Designing a minibinder against a Marinilactibacillus helix-turn-helix protein

The target is a helix-turn-helix type 11 domain-containing protein from Marinilactibacillus.

Target sequence: MSSKKDREQKLLLFLSKKQSYMTSEELSSQLEISRKTVYRIIKDINEAFPKGDLILSEKGRVKILY

Starting minibinder: DLAALPPGSPAYRRALIRLIRRFIARGFPAYLQAKQAGLSPARRRALMRRKIREARAQLSPDQVRLFREIWREWKRAFFNIFPEPGALEDDDQ

The two are predicted to dock like this:
């Protein structure tokens, strides 16, 4: 639980710094996890937000909805 | 464009929800950037609330009801990821 929350926090902090799309590969490297796990974390985050996703995905790139 | 859609239509509602989500979501990077900059929890929340007030001001009274419902839910979801004392008790003044 603590480890999952830590990864979610780190992912959102990285995305907020750029205020632009990041590749899943960049996130994978920064978080030291697989790209598959990056998308699973994003899915878990988005499922908590009703009526739509907080994190957008487009052509292998992701960003916080702004 | 919302102006081009019949009010009450499903397309209008979908477009309105998308607009509201974009507006609300602007507050979260403001909070996170403030956290990265070392600002206190109260200062981070104040910056976020300013973004939320600015967003709400762009909506008609009829639209604000849906905005408030989505904001309450999204605020709870966000602060479940970033818990801190009193975050859900803040009012927007």
């Amino acid at each position: 639980m603590s480890s999952k929350k830590d990864r979610e926090q780190k992912l959102l902090l990285f995305l907020s710094k750029k205020q632009s799309y990041m590749t899943s590969e960049e996130l994978s490297s920064q978080l030291e996890i697989s790209r598959k796990t990056v998308y699973r974390i994003i899915k878990d985050i988005n499922e908590a937000f009703p009526k739509g996703d907080l994190i957008l995905s487009e052509k292998g790139r992701v960003k916080i909805l702004y | 464009d919302l102006a081009a859609l019949p009010p009450g239509s499903p397309a209008y509602r979908r477009a309105l929800i998308r607009l509201i989500r974009r507006f609300i979501a602007r507050g979260f990077p403001a909070y996170l950037q403030a956290k990265q900059a070392g600002l206190s929890p109260a200062r981070r929340r104040a910056l976020m609330r300013r973004k939320i007030r600015e967003a709400r001001a762009q909506l008609s009274p009829d639209q604000v009801r849906l905005f408030r419902e989505i904001w309450r839910e999204w605020k709870r979801a966000f602060f479940n990821i970033f818990p801190e004392p009193g975050a859900l008790e803040d009012d927007d003044q």

All structures here are computed, and every verdict on binding comes from assessing those models, with nothing measured.

The first candidate, p.Ile70Glu + p.Phe82Leu, is a far poorer predicted binder than the starting design, which remains the incumbent. Originally, binder Ile70 rests against target Lys51, and binder Phe82 against target Gln9, Leu12 and Leu13. The mutant cannot be placed reliably, so its contacts are unknown and neither mutation can be singled out.

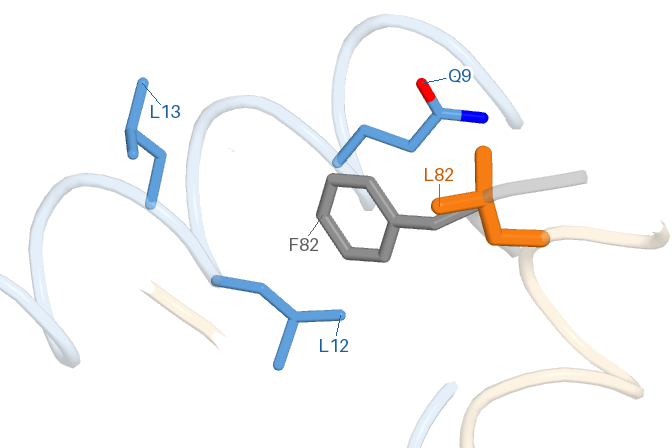
The p.Phe82Leu site beside target Gln9, Leu12 and Leu13, with the old side chain gray, the new one orange and target residues blue. Here and below, any dashes link polar atoms that lie close in one sampled model; a bond that most other predictions lack is treated as absent in the text.

With p.Gln36Asn + p.Asn80Ala, predicted affinity increases. Binder Gln36 only leans on target Leu13. The shorter Asn keeps that contact and hydrogen-bonds to the Leu13 backbone and to target Ser16. Position 80 just grazes target Lys5 before and after, so the new bonds are a plausible, though unproven, explanation. Both mutations enter the incumbent.

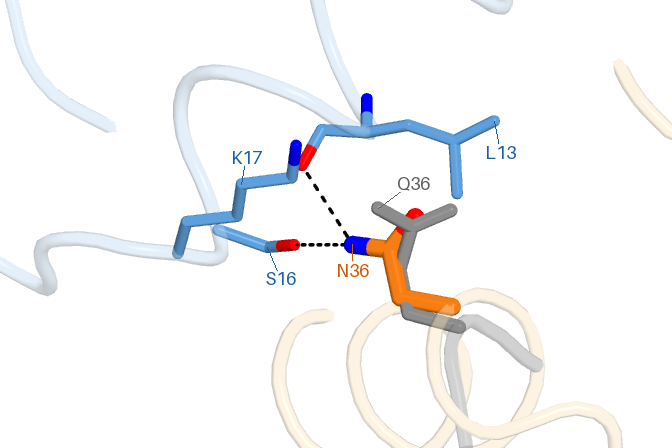
The p.Gln36Asn site with target Leu13, Ser16 and Lys17.

The pair p.Ile17Glu + p.Phe78Ile is predicted to be severely damaging. Glu17 keeps the contact with target Lys51 and adds a salt bridge, while Ile78 still meets target Phe49. However, binder Leu32 loses target Leu13, and binder Gln33 loses its backbone bond to target Ser16. An attractive new charge pair does not guarantee a better interface overall.

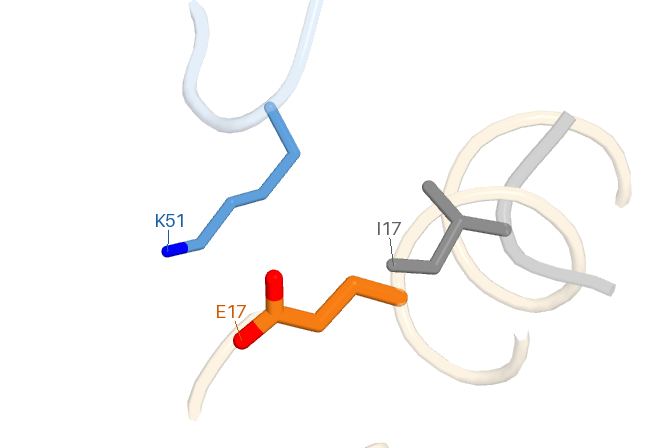
The p.Ile17Glu site with target Lys51.

Predicted affinity decreases sharply for p.Pro29Ala + p.Ile81Lys + p.Phe82Gln, and no trustworthy pose emerges. In the incumbent, Pro29 touches target Ile64, while Ile81 and Phe82 together cover target Leu12, Leu13 and Ile45. Putting charged and polar side chains against this greasy surface is probably costly.

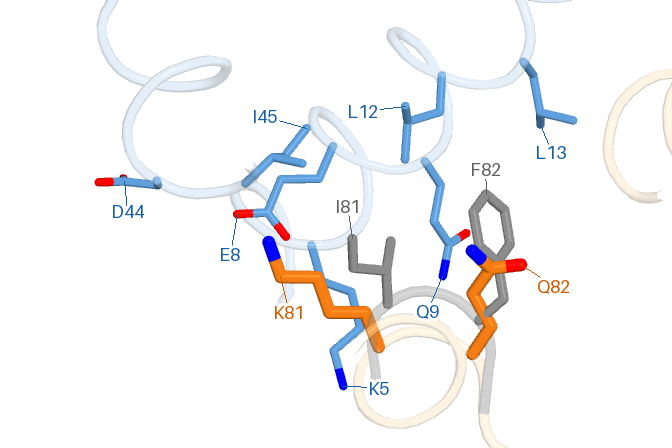
The p.Ile81Lys and p.Phe82Gln sites, laid onto the incumbent's pose, near target Gln9, Leu12, Leu13 and Ile45.

Next, p.Gln33Asp + p.Glu73Arg + p.Ile81Arg is predicted to impair binding greatly. Arg81 forms a salt bridge with target Glu8 but gives up the isoleucine's packing on target Gln9 and Leu12. Reversing the charge at binder position 73 removes a salt bridge to target Lys51. Asp33 bonds to the side chain of target Ser16 in place of its backbone. The new polar contacts apparently cannot repay these losses.

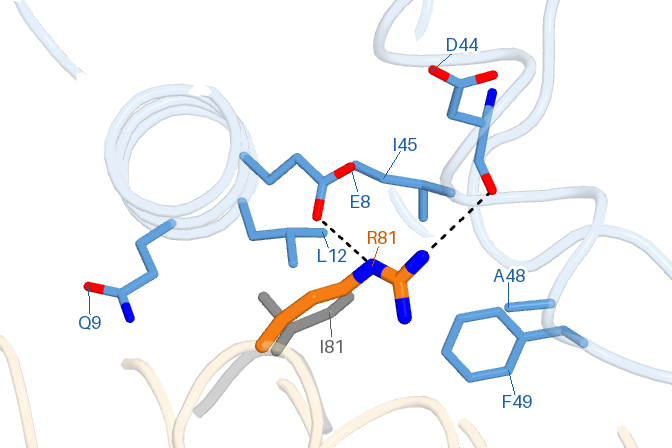
The p.Ile81Arg site with target Glu8, Gln9, Leu12, Asp44 and Ile45.

The candidate p.Arg22Lys + p.Phe82Arg is a much poorer predicted binder, with no dependable placement. Binder Arg22 lies against target Leu65, and lysine preserves its charge. Replacing Phe82 is chemically more drastic, since it puts a charge where a ring covered target Leu12 and Leu13, making it the likelier culprit.

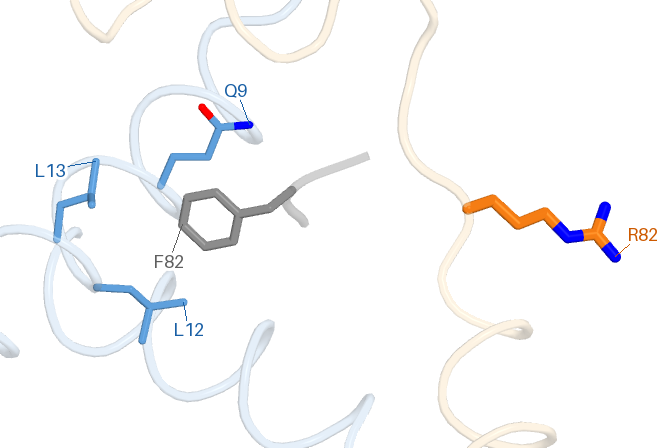
The p.Phe82Arg site, overlaid on the incumbent's pose, with target Gln9, Leu12 and Leu13.

For p.Glu69Gln + p.Trp74Leu, predicted affinity falls steeply, and the pose is again uncertain. Neutral Gln cannot reproduce the salt bridge from binder Glu69 to target Lys51. Binder Trp74 spans target Phe49, Pro50 and Leu54 and hydrogen-bonds to the Pro50 backbone. Leucine has neither the breadth of that ring nor its hydrogen-bond donor.

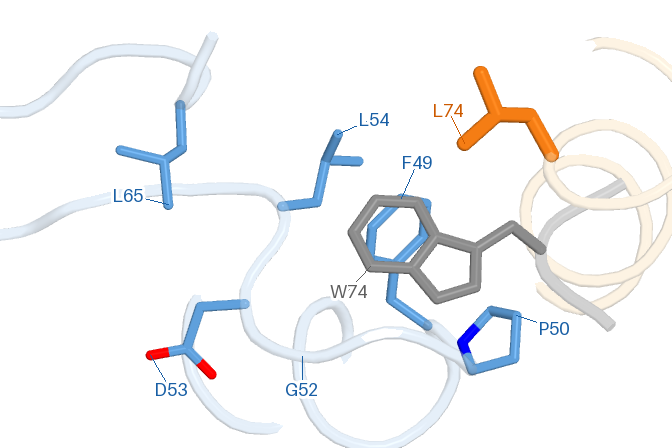
The p.Trp74Leu site with target Phe49, Pro50, Leu54 and Leu65.

Combining p.Ala77Val + p.Phe82Ala is predicted to be highly damaging and leaves no convincing pose. Binder Ala77 sits against target Ala48 and Phe49, where a branched side chain may not fit. Meanwhile, alanine at binder position 82 removes the ring that covered target Gln9, Leu12 and Leu13. Either change could be responsible.

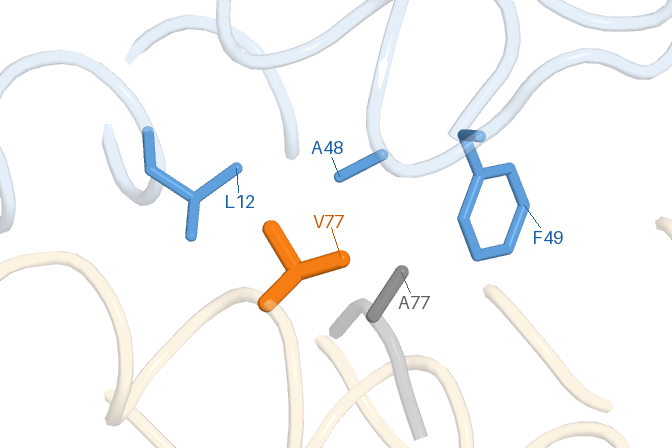
The p.Ala77Val site with target Leu12, Ala48 and Phe49.

The candidate p.Pro29His + p.Asn36Leu + p.Ile70Val is predicted to improve binding. His29 trades proline's contact with target Ile64 for packing on target Ser16 and Tyr66, and hydrogen-bonds to Ser16. Leu36 surrenders the asparagine's hydrogen bonds but lies along target Leu13 and Lys17, whose long side chain has a nonpolar stem. Val70 still touches target Lys51. Elsewhere, binder Gln33 gains a side-chain bond to target Ser16, and binder Trp74 reaches target Leu65. The credit cannot be divided, and all three mutations pass into the new incumbent.

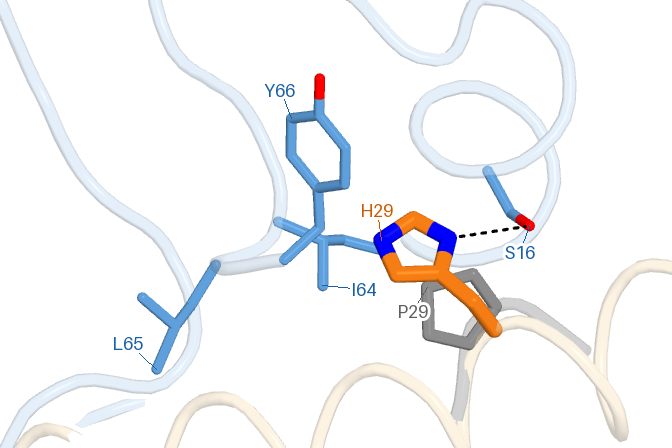
The p.Pro29His site with target Ser16, Ile64, Leu65 and Tyr66.

With p.Arg13Phe + p.Phe82Tyr, predicted affinity decreases. Binder Arg13 only brushes target Lys51, and Phe makes no lasting contact. Tyr82 hydrogen-bonds to the backbone of target Gln9 but loses the packing on target Leu12. Satisfying the added hydroxyl may draw the ring away from its hydrophobic partner.

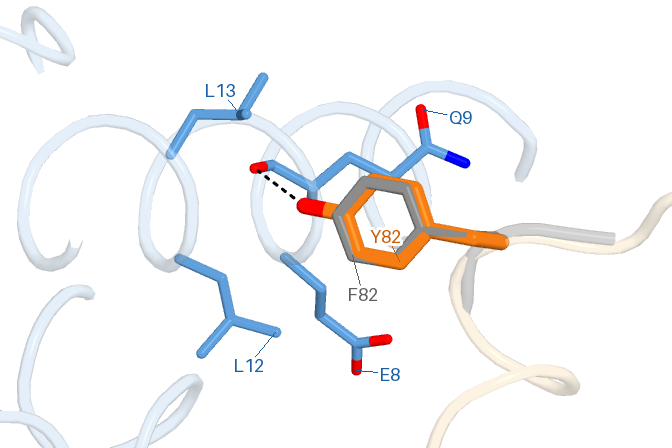
The p.Phe82Tyr site with target Glu8, Gln9, Leu12 and Leu13.

A poorer predicted binder results from p.Arg22Ile + p.Phe28Tyr. Ile22 still packs against target Leu65 and Tyr66, but cannot supply the hydrogen bond that arginine now makes to the Tyr66 backbone. Binder Arg26 also loses target Tyr66. Position 28 stays marginal to target Phe49 and Leu54, so the clearer losses surround the target's C-terminus.

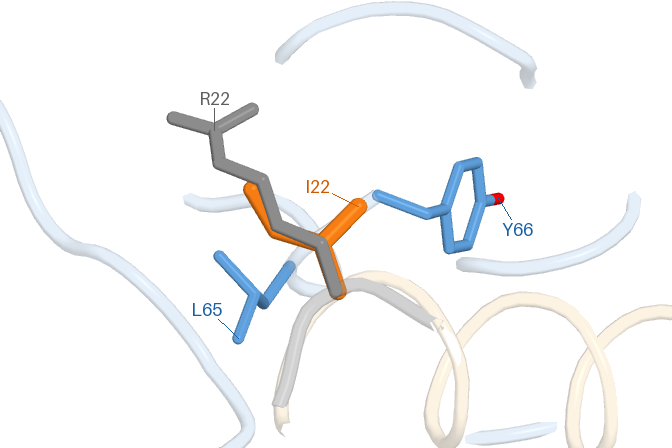
The p.Arg22Ile site with target Leu65 and Tyr66.

The mutations p.Arg26Lys + p.Ala77Leu are predicted to impair binding severely. Lys26 retains contact with target Tyr66, and Leu77 adds target Pro50 to the alanine's contacts. Yet binder Glu69 loses its salt bridge to target Lys51, and binder His29 and Gln33 lose their bonds to the target Ser16 side chain. Extra bulk at position 77 may shift the whole binder, which would also fit the earlier valine result.

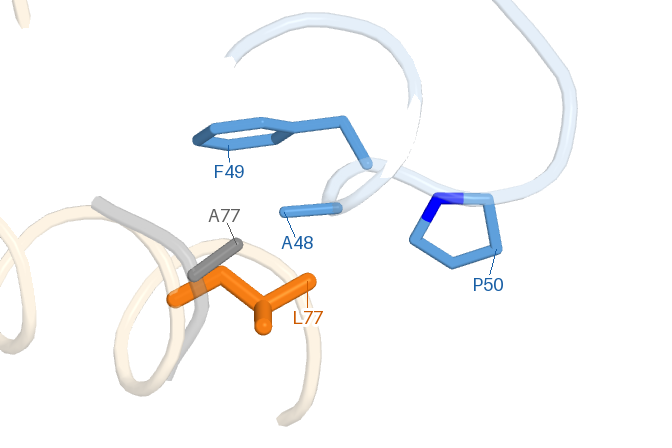
The p.Ala77Leu site with target Ala48, Phe49 and Pro50.

Predicted affinity drops a long way with p.Phe28Val + p.Lys35His + p.Phe82Ile. Val28 no longer grazes target Phe49, while His35 keeps the contact with target Leu13. Ile82 touches target Gln9 but misses Leu12, and the bonds to the target Ser16 side chain disappear again. Hydrophobicity alone seems insufficient at position 82, where reach and shape probably matter too.

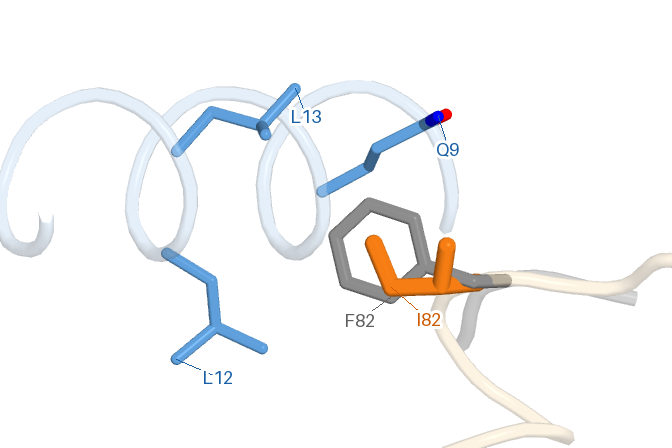
The p.Phe82Ile site with target Gln9, Leu12 and Leu13.

The candidate p.Leu32Gln + p.Lys35Ile is predicted to be damaging. Binder Leu32 nestles against target Leu12, Leu13 and Ser16. Glutamine replaces the Leu12 packing with a backbone hydrogen bond and also bonds to target Tyr66, while Ile35 keeps target Leu13. Burying an amide means stripping away its water, a cost these bonds may not cover.

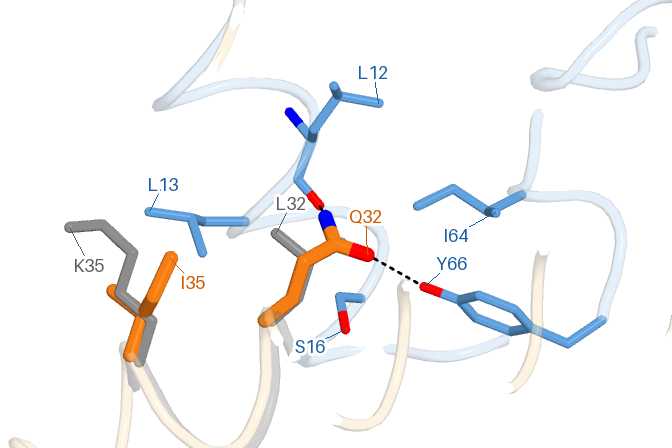
The p.Leu32Gln and p.Lys35Ile sites with target Leu12, Leu13, Ser16 and Tyr66.

Introducing p.Arg22Tyr + p.Phe28Leu lowers predicted affinity. Tyr22 touches target Tyr66 but loses both the bond to its backbone and the contact with target Leu65, which binder Trp74 also leaves. Leu28 remains peripheral. As with isoleucine, the result suggests that position 22 benefits from arginine's combination of a long stem and a hydrogen-bonding tip.

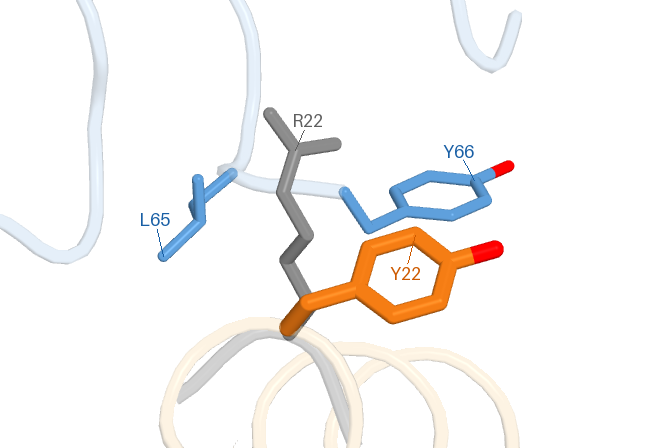
The p.Arg22Tyr site with target Leu65 and Tyr66.

The triple p.Ile81Leu + p.Phe82His + p.Pro83Leu is a far poorer predicted binder. Leu81 keeps target Glu8 and its backbone bond to target Gln9, but loses packing on Gln9, Leu12 and Ile45. His82 only skims the target, and Leu83 gives up proline's contact with target Lys5. Even conservative-looking swaps, made together, can loosen a closely fitted segment.

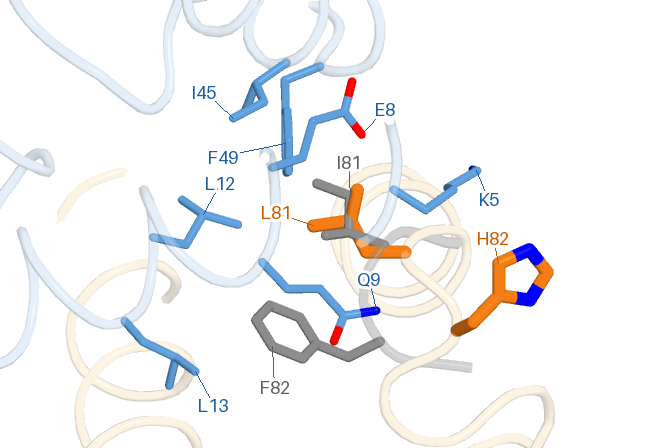
The p.Ile81Leu and p.Phe82His sites with target Lys5, Glu8, Gln9, Leu12 and Ile45.

For p.Arg21Ala + p.Leu32Ile, the predicted damage is large. Binder Arg21 lies against target Gly52 and Leu65 and hydrogen-bonds to the backbone of target Asp53, whereas alanine scarcely reaches Leu65. Ile32 keeps target Leu13 and Ser16 but loses Leu12, perhaps because it branches closer to the backbone. Two separate parts of the interface thin out at once.

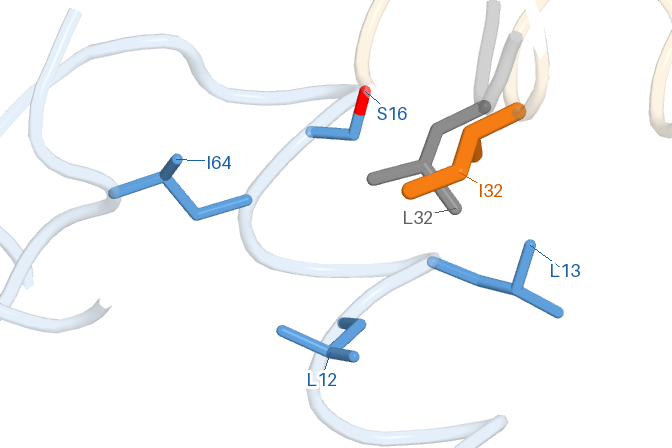
The p.Leu32Ile site with target Leu12, Leu13, Ser16 and Ile64.

With p.Phe78Tyr + p.Ala80Asn, binding is predicted to be impaired. Tyr78 still meets target Phe49, and the restored Asn80 keeps the backbone bond that Ala80 now makes to target Lys5. Only the packing of binder His29 on target Ser16 is lost, so the contacts do little to explain this result.

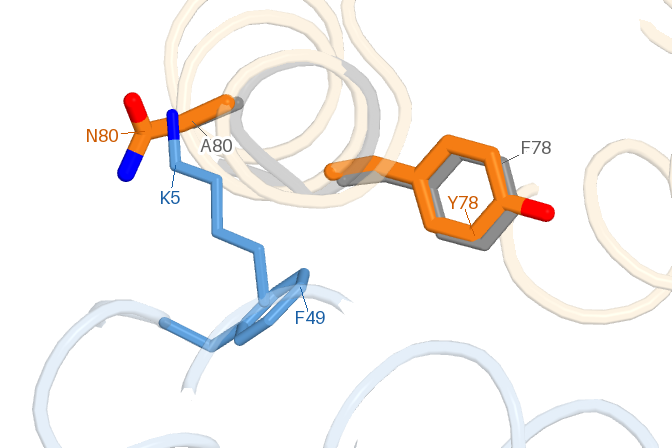
The p.Phe78Tyr and p.Ala80Asn sites with target Lys5 and Phe49.

Predicted affinity decreases greatly with p.Ile17Thr + p.Phe78Asn, and the binder has no reliable pose. In the incumbent, Ile17 rests on target Lys51 and Phe78 on target Phe49. Both replacements are smaller and more polar, so they probably weaken this packing and may also disturb the binder's own fold.

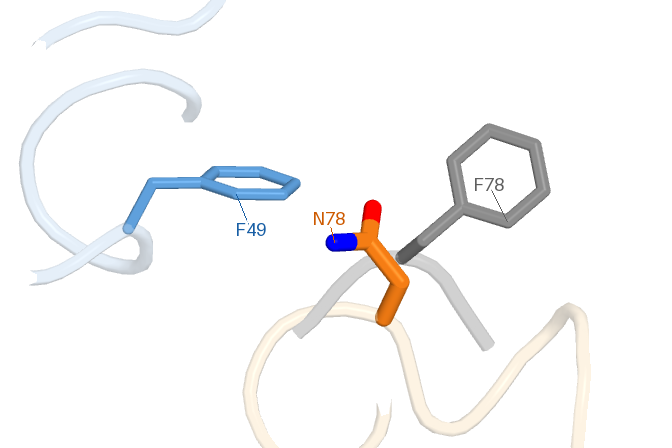
The p.Phe78Asn site, superimposed on the incumbent's pose, with target Phe49.

The best design overall is the incumbent carrying p.Pro29His + p.Gln36Leu + p.Ile70Val + p.Asn80Ala. It is a far better predicted binder than the start, with a confidently modelled interface.

Final minibinder: DLAALPPGSPAYRRALIRLIRRFIARGFHAYLQAKLAGLSPARRRALMRRKIREARAQLSPDQVRLFREVWREWKRAFFAIFPEPGALEDDDQ

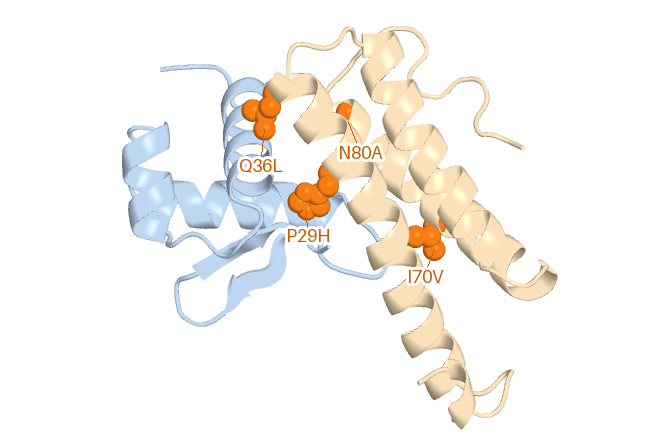
The final complex, with the target pale blue, the binder pale orange and side chains that differ from the start as orange spheres.

Because every candidate combines mutations, preferences at single positions remain inferences. The predictions favor well-fitted hydrophobic cover for target Leu12, Leu13 and Ile45, supplied by binder Leu32, Leu36, Ile81 and Phe82. Around target Phe49 and Pro50, they favor Trp74 and Phe78 in the binder's third helix, with a small Ala77 between them. Target Lys51 suits nonpolar packing from binder Ile17 and Val70, together with salt bridges from Glu69 and Glu73.

Polar contacts are favored in particular places. Binder His29 and Gln33 hydrogen-bond to target Ser16, while the long binder Arg21 and Arg22 pack on target Leu65 and reach the backbone of target Asp53 and Tyr66. The predictions argue against enlarging Ala77, replacing the aromatic side chains at 74, 78 and 82, or exchanging the packing on target Leu12 for a new hydrogen bond or salt bridge.